Antibody Fv replacements against an ABM domain-containing protein

The target is an ABM domain-containing protein from Pseudomonadota.

Target sequence: MLLLLAQLQAKTAARGEVKTILERLVASTQDEAGNIFYAVHQQQDQPDNFMVYELYRDQAACDVHLQSEPVTAALQGMEALLENPPVITFCDTLAHTSMKA

Starting Fv, with heavy (H:) and light (L:) chains each numbered sequentially: VH: EVQLVQSGAEVKKPGESLKISCKGSGYNFMLHSMGWVRQMPGKGLEWMGLILALDSNIEYSPSFQGQVTISADKSITTAYLQWSSLKASDTAMYYCARGLSIRNLALASWGQGTLVTVSS VL: DIVMTQTPLSSPVTLGQPASISCRSSQSLVDYYGNSRLSWLQQRPGQPPRLLIYEASNRASGVPDRFSGSGAGTDFTLKISRVEAEDVGVYYCMQTLQLPLTFGGGTKVEIK

The predicted pose of the binder on its target:
């Protein structure tokens, strides 16, 4: 499996708008067969900081997501809302727990 | 269709500065790395480095680290290759080339090349 | 750095006959998913390079089916089943497993 970790620092005045955009990406990603899990997190002590945990079957599934219209629109719409460019990290999955009911 | 259009040929003297450009269109500029490749006259291909505009990540080949500067301007979908002080040994054809996807660095699309000639 | 070695340096071929180009890497090009991160480029005279094959065997968009790639790990082959006049040029292999990206020295295909 492939992990994509995205770290985003919103401008304070735009924090709410960034949160809304990211939550909408969760909804649109729900229908992607190649996405295994997609979660948006807000840092507890630094609420302008968001972390997106994205798990894909493989690189091809990740590429489909990144090139999709919802994602490309969100990236374009967030450009002016972030303090800095996103920090993107790709990882290969070495081990994981079983899915629980 | 994907297009990479490079700036025109340059004739320079040693010690001069130079900045050449590569404008991409027909794809999401932020999601594909832009690489630079040197081809010296009659020689093979040499990878110089890349930039990914999404996170502003720049990677240089060790052979070119400190010799050139790679940059981009997302607002005009343009990547740049820049020298602060040219040498005669910088005479070459320079290509920009776009990665196939964000993590697949196969050089899927190529610019027409910029010939740089440095002579006294 | 991964060293890429191509053979032959020059491949004169009669029109309509096959051509075969070999590429060897100094270490395995197999990624986490089992794909070999090897590409083939074509550079026609006076033109920029063009991607032919990626991941050892996948043809890029618009590439005729007379071009095929094979091999895995460290040994790779590009074949042209029936050479046409437009196939004249220099062919490069390139590894995309790790930075820096590295190329083979090139193989010149010419019509004899």
């Amino acid at each position: 499996m492939l992990l994509l970790l995205a770290q985003l620092q919103a401008k304070t005045a735009a924090r709410g708008e960034v949160k809304t955009i990211l939550e909408r990406l969760v909804a649109s990603t729900q229908d992607e067969a190649g996405n295994i899990f997609y979660a948006v997190h807000q840092q507890q002590d630094q609420p302008d900081n968001f972390m997106v945990y994205e798990l894909y079957r493989d690189q091809a599934a990740c590429d489909v997501h990144l090139q999709s219209e919802p994602v490309t629109a969100a990236l374009q719409g967030m450009e002016a809302l972030l303090e800095n460019p996103p920090v993107i990290t790709f990882c290969d999955t070495l081990a994981h727990t079983s899915m629980k009911a | 269709e994907v297009q990479l259009v490079q700036s025109g040929a340059e004739v320079k003297k040693p010690g001069e500065s130079l900045k050449i450009s590569c404008k991409g269109s027909g794809y999401n500029f932020m999601l594909h790395s832009m690489g630079w490749v040197r081809q010296m006259p009659g020689k093979g291909l040499e990878w110089m480095g890349l930039i990914l505009a999404l996170d502003s990540n720049i990677e240089y080949s060790p052979s070119f680290q400190g010799q050139v500067t790679i940059s981009a301007d997302k607002s005009i979908t343009t990547a740049y290759l820049q020298w602060s002080s040219l040498k005669a040994s910088d005479t070459a054809m320079y290509y920009c080339a776009r990665g196939l996807s964000i993590r697949n660095l196969a050089l899927a699309s190529w610019g027409q090349g910029t010939l740089v000639t440095v002579s006294s | 750095d991964i060293v890429m070695t191509q053979t032959p340096l020059s491949s004169p071929v009669t029109l309509g006959q096959p051509a075969s180009i070999s590429c060897r890497s100094s270490q395995s090009l197999v990624d986490y998913y089992g794909n070999s991160r090897l590409s083939w480029l074509q550079q026609r005279p006076g033109q920029p390079p063009r991607l032919l094959i990626y991941e050892a065997s996948n043809r890029a968009s618009g590439v005729p089916d007379r071009f095929s790639g094979s091999g895995a790990g460290t040994d790779f082959t590009l074949k042209i089943s029936r050479v046409e006049a437009e196939d004249v040029g220099v062919y490069y292999c390139m590894q995309t497993l790790q930075l820096p990206l590295t190329f083979g020295g090139g193989t010149k295909v010419e019509i004899k």

All structures and outcomes here are computed predictions, not measurements.

The first mutant, H:M30R in CDR-H1, has reduced predicted binding relative to the start, which remains the working design. H:Met30 has no stable contact with the target, and the arginine mutant cannot be placed reliably, so the contacts offer no explanation.

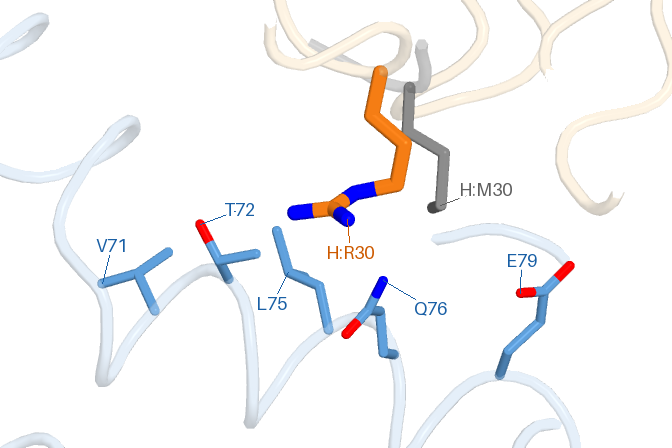
H:M30R, with the old side chain gray, the new one orange, and target Val71, Thr72, Leu75, Gln76 and Glu79 blue. Dashes in these pictures mark polar contacts in a single prediction; the text goes by what most predictions agree on, which may be fewer bonds.

With H:I102L in CDR-H3, predicted binding is reduced. H:Ile102 rests against target Leu66 and Phe90, whereas the mutant's binding geometry is uncertain. Both side chains are hydrophobic and equal in size, so this patch may be sensitive to shape. Isoleucine stays.

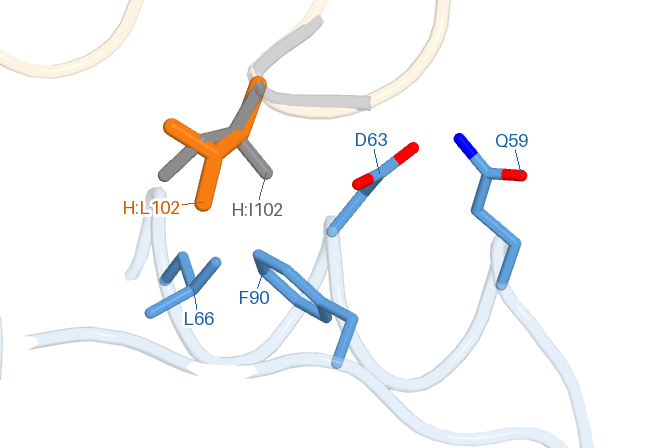
H:I102L beside target Gln59, Asp63, Leu66 and Phe90.

L:Y33N in CDR-L1 reduces predicted binding and is dropped. L:Tyr33 lies against target Asp58. The smaller asparagine may fail to supply that contact, but the modelled complex is too uncertain to tell.

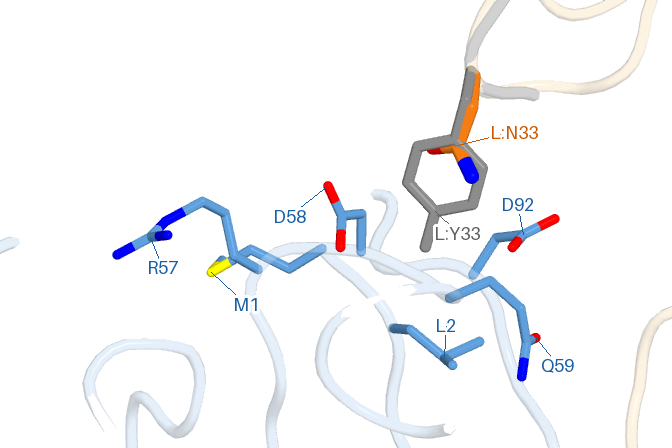
L:Y33N laid onto the earlier design's pose, near target Met1, Leu2, Arg57, Asp58, Gln59 and Asp92.

For H:H32L in CDR-H1, predicted binding is greatly improved. Histidine only grazes target Gln67, while leucine packs against it. Nearby, H:Asn28 gains a hydrogen bond to the backbone of target Leu66, packs against target Gln67 and bonds to it through its own backbone. Contacts of H:Leu54, H:Ser56 and H:Arg103 with target Leu75, Pro85 and Gln59, respectively, are lost. Closer seating of CDR-H1 on the target helix probably outweighs these losses. This becomes the working design.

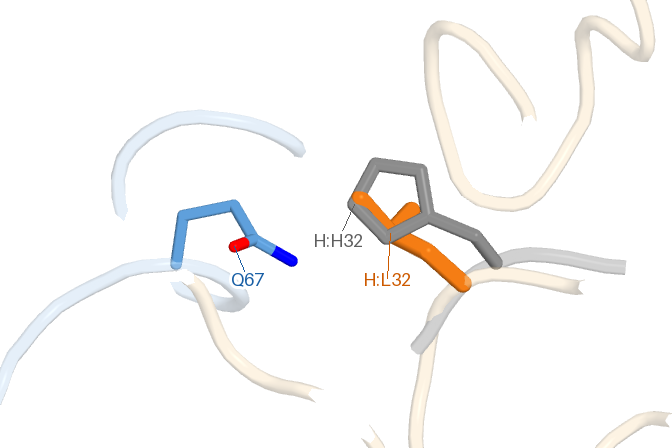
H:H32L next to target Gln67.

H:Y27G in CDR-H1 gives reduced predicted binding and is not kept. Tyrosine merely brushes target Gln67, as glycine does target Thr72. However, H:Asn28 loses its packing and backbone hydrogen bond with target Gln67, even as H:Ser101 gains a bond to target Asp63. Tyrosine may support the loop in a way flexible glycine cannot.

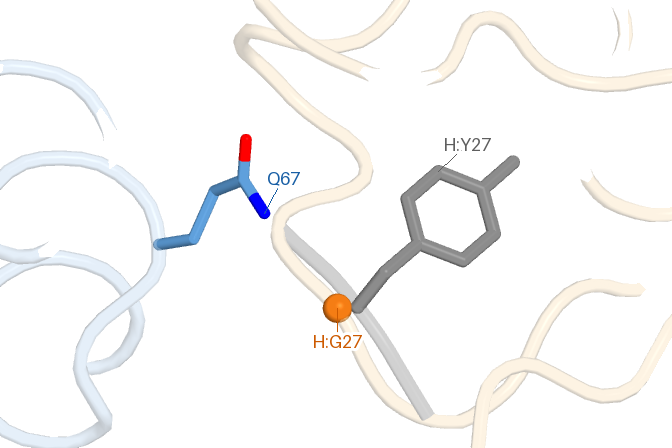
H:Y27G with target Gln67.

Under H:L54I/H:S101I/L:Y33G, predicted binding is greatly reduced. Beforehand, H:Leu54 in CDR-H2 contacts target Pro86 and Ile88, H:Ser101 skims target Asp63, and L:Tyr33 packs and hydrogen-bonds with target Asp92. The mutant has no dependable placement, and no single replacement can be blamed. All are discarded.

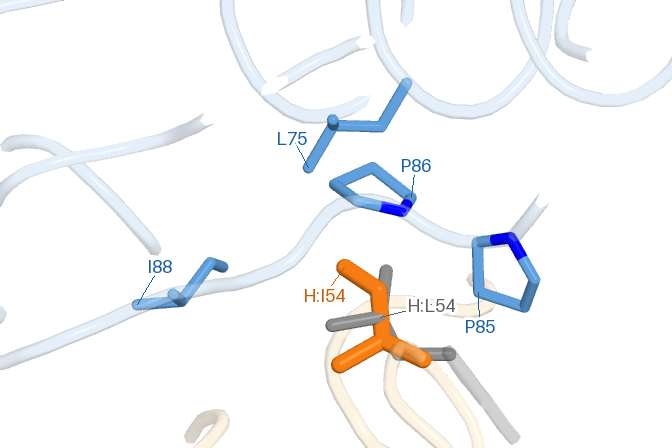
H:L54I among target Leu75, Pro85, Pro86 and Ile88.

H:M30E reduces predicted binding. H:Met30 now lies against target Leu75, and glutamate does too, but H:Asn28 loses its packing with target Gln67. A negative charge near target Glu79 is plausibly unfavorable. Methionine is retained.

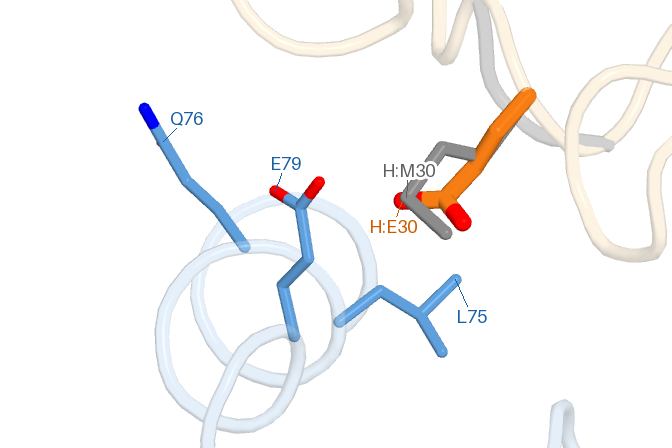
H:M30E facing target Leu75, Gln76 and Glu79.

With H:L32Q, predicted binding is reduced, so leucine stays. Glutamine still packs against target Gln67, and H:Ser101 gains a hydrogen bond to target Asp63, so the contacts do not explain the drop. Since histidine also trails leucine, the position seems to prefer a nonpolar side chain.

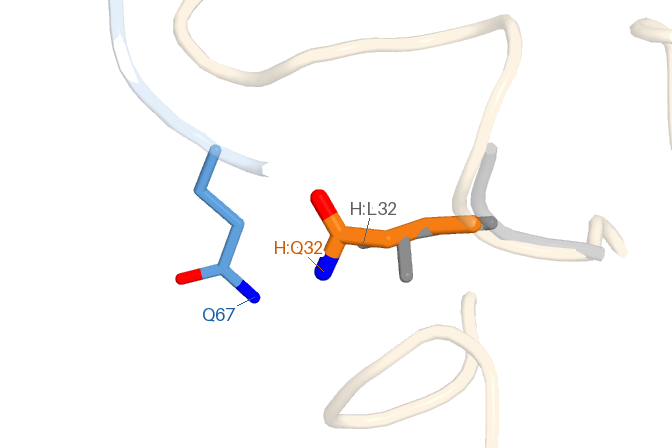
H:L32Q beside target Gln67.

L:Y33H leaves predicted binding essentially unchanged. Histidine, another polar ring, reproduces tyrosine's packing and hydrogen bond with target Asp92, which may be why it is tolerated. H:Arg103 loses a hydrogen bond to target Gln59 at little apparent cost. The working design keeps tyrosine.

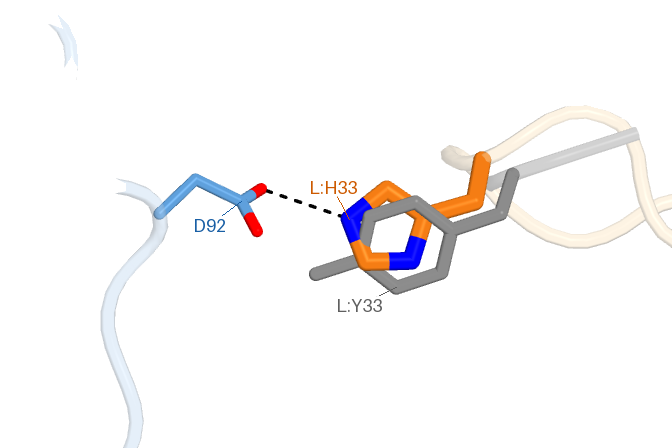
L:Y33H next to target Asp92.

H:I102F improves predicted binding and is carried forward. Phenylalanine keeps the contacts with target Leu66 and Phe90 and also reaches target Ile88. Its broad ring probably covers this hydrophobic surface between helix and strand more fully. Elsewhere, the hydrogen bond to target Asp92 passes from L:Tyr33 to L:Tyr32, and H:Asn28 gives up its packing and backbone bond with target Gln67.

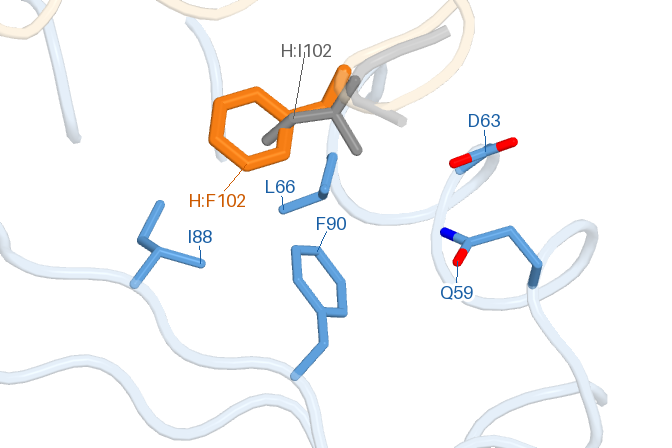
H:I102F among target Gln59, Asp63, Leu66, Ile88 and Phe90.

For H:D55F in CDR-H2, predicted binding is reduced, and aspartate stays. H:Asp55 sits against target Pro85, whereas phenylalanine meets target Ile88. H:Met30 gains contact with target Glu79, but H:Asn28 loses a hydrogen bond to target Thr72. The bulky ring may shift how the neighboring loop sits.

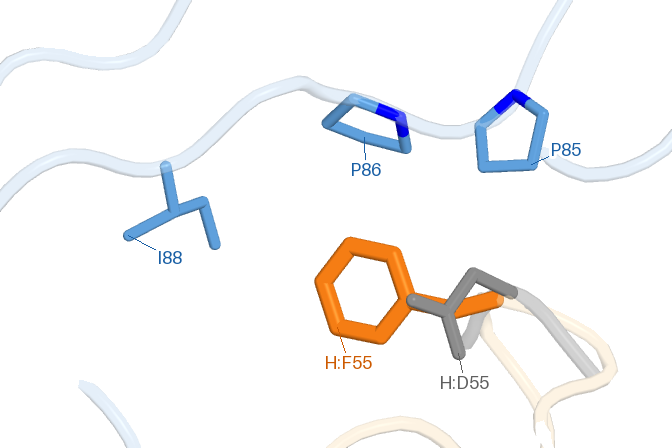
H:D55F near target Pro85, Pro86 and Ile88.

H:M30R/H:G99A/L:Y32R shows improved predicted binding and becomes the working design. H:Arg30 keeps methionine's contact with target Leu75, adds target Gln76 and forms a salt bridge with target Glu79. L:Arg32 replaces a hydrogen bond to target Asp92 with a salt bridge. Neither H:Gly99 nor H:Ala99 in CDR-H3 contacts the target consistently. Charge pairing is a plausible reason, though no replacement is isolated here. H:M30R alone was unfavorable in the starting design, so its effect appears to depend on context.

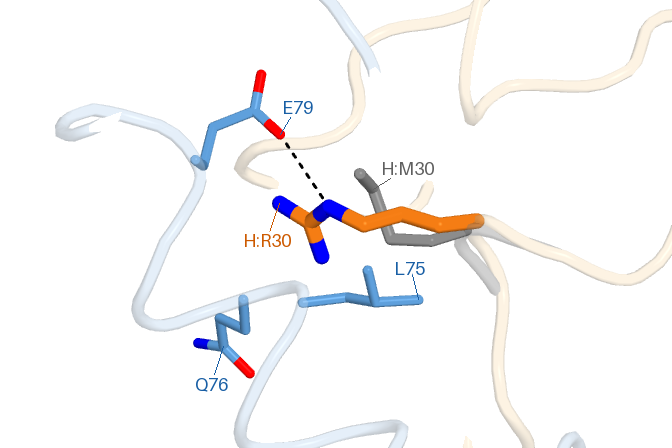
H:M30R with target Leu75, Gln76 and Glu79.

In this background, L:Y33H leaves predicted binding about unchanged and is not adopted. Tyrosine now makes only glancing contact with target Leu2, Gln59 and Asp92, and histidine only with the last of these, so little seems to be at stake.

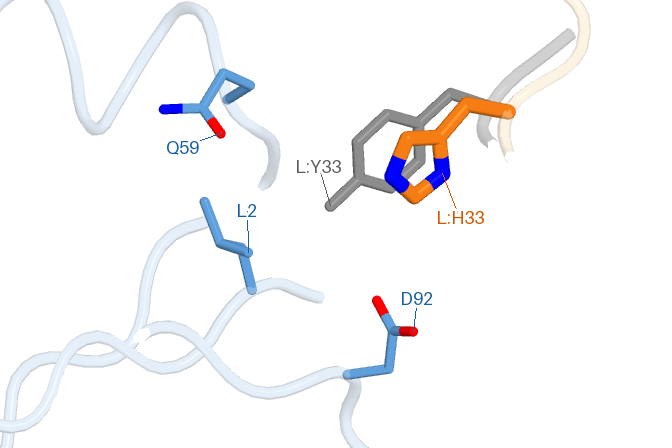
L:Y33H near target Leu2, Gln59 and Asp92.

With L:S36N in CDR-L1, predicted binding is effectively unchanged. Neither polar side chain has lasting contact with the target, consistent with a position outside the interface. Serine remains.

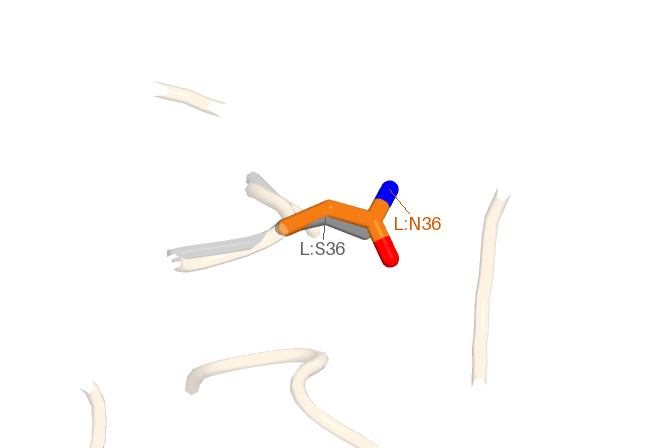
L:S36N, with no target residue close enough to draw.

H:R30L/H:F102Y/L:Y33N yields roughly unchanged predicted binding and is set aside. H:Leu30 holds target Leu75 but loses target Gln76 and the salt bridge to target Glu79. H:Tyr102 covers target Leu66, Ile88 and Phe90 as phenylalanine does, and L:Asn33 loses contacts that were already faint. Each replacement could be neutral, or their effects could cancel.

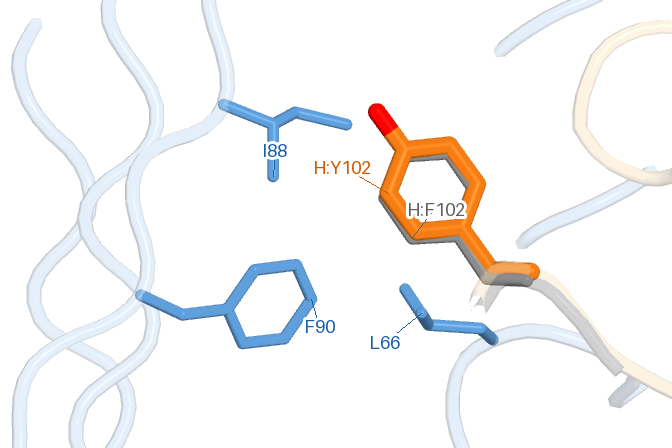
H:F102Y facing target Leu66, Ile88 and Phe90.

After H:S101T in CDR-H3, predicted binding is practically unchanged. Threonine preserves the packing against target Asp63 without serine's hydrogen bond, suggesting that this bond adds little. The working design keeps serine.

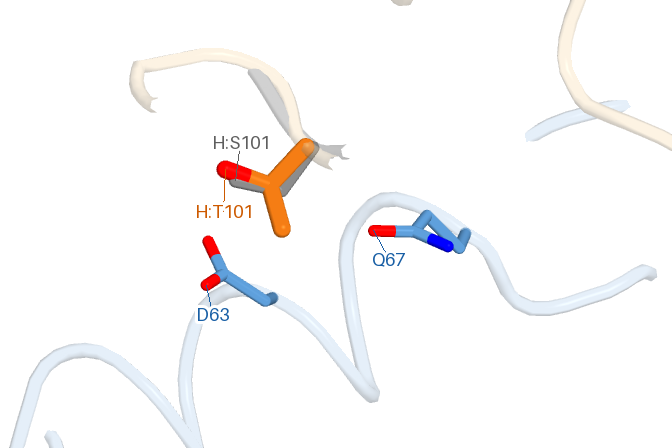
H:S101T beside target Asp63 and Gln67.

H:L31W in CDR-H1 greatly reduces predicted binding and is rejected. Leucine fits against target Leu66 and Leu75. Tryptophan additionally reaches target Val71 and Ile88, and L:Tyr33 gains a hydrogen bond to target Asp92. Yet H:Arg30 loses its packing with target Gln76, and H:Leu32 with target Gln67. The large indole probably pries its neighbors away from the helical surface.

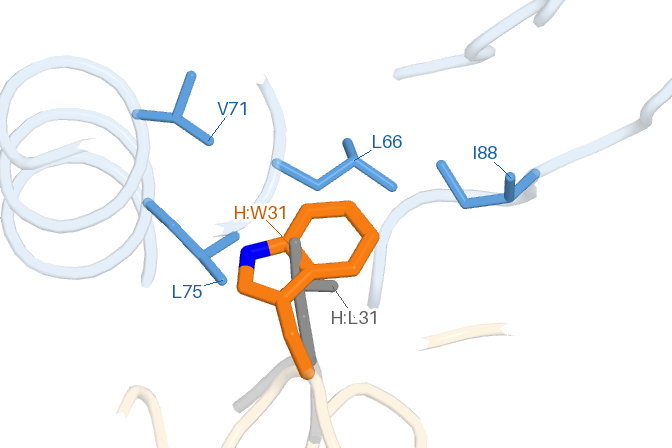
H:L31W among target Leu66, Val71, Leu75 and Ile88.

With H:R30T, predicted binding is reduced, so arginine stays. Threonine retains target Leu75 but loses the contact with target Gln76 and the salt bridge to target Glu79. Leucine lost these too in a combined mutant with no net cost, so side-chain reach and packing may matter alongside charge.

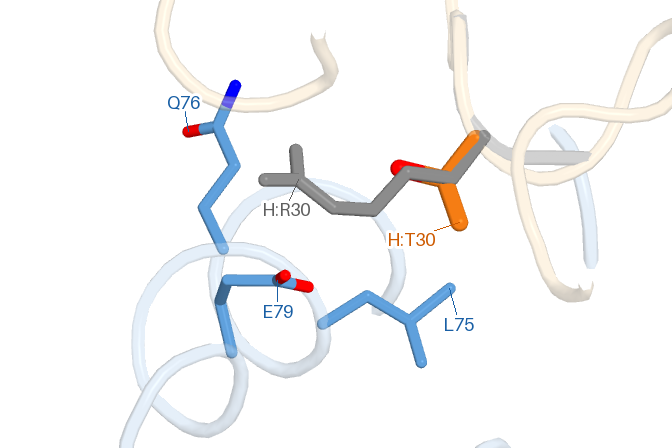
H:R30T near target Leu75, Gln76 and Glu79.

The best design overall carries H:M30R/H:H32L/H:G99A/H:I102F/L:Y32R. Its predicted binding is greatly improved over the start, and its interface is modelled with confidence.

Final sequence: VH: EVQLVQSGAEVKKPGESLKISCKGSGYNFRLLSMGWVRQMPGKGLEWMGLILALDSNIEYSPSFQGQVTISADKSITTAYLQWSSLKASDTAMYYCARALSFRNLALASWGQGTLVTVSS VL: DIVMTQTPLSSPVTLGQPASISCRSSQSLVDRYGNSRLSWLQQRPGQPPRLLIYEASNRASGVPDRFSGSGAGTDFTLKISRVEAEDVGVYYCMQTLQLPLTFGGGTKVEIK

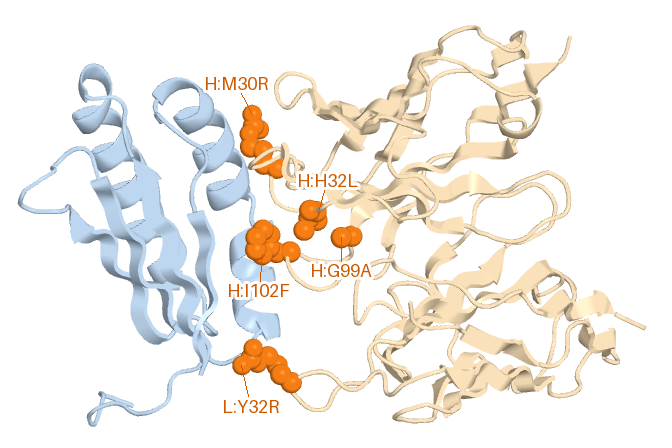
The whole final complex, with the target pale blue, the binder pale orange and side chains that differ from the start as orange spheres.

Against this target, the predictions favor a well-fitted hydrophobic center: an aromatic ring at H:102 over target Leu66, Ile88 and Phe90, a leucine-sized side chain at H:31 against target Leu66 and Leu75, and nonpolar H:Leu32 on target Gln67. Around it they favor positive residues facing acidic ones, with H:Arg30 and framework H:Lys74 at target Glu79 and L:Arg32 at target Asp92, although the arginines entered as part of a group. Supporting hydrogen bonds link H:Asn28 to target Leu66 and Thr72, the H:Leu100 backbone to target Gln67, and H:Arg103 to target Gln59, while H:Leu54 and H:Asp55 cover target Pro86 and Pro85.

The predictions disfavor tryptophan at H:31, phenylalanine at H:55, glycine at H:27, glutamate or threonine at H:30, histidine or glutamine at H:32, and leucine at H:102. Extra contacts alone do not ensure better predicted binding, and the favored side chains appear to be those that fit while leaving CDR-H1 seated on the target's helices.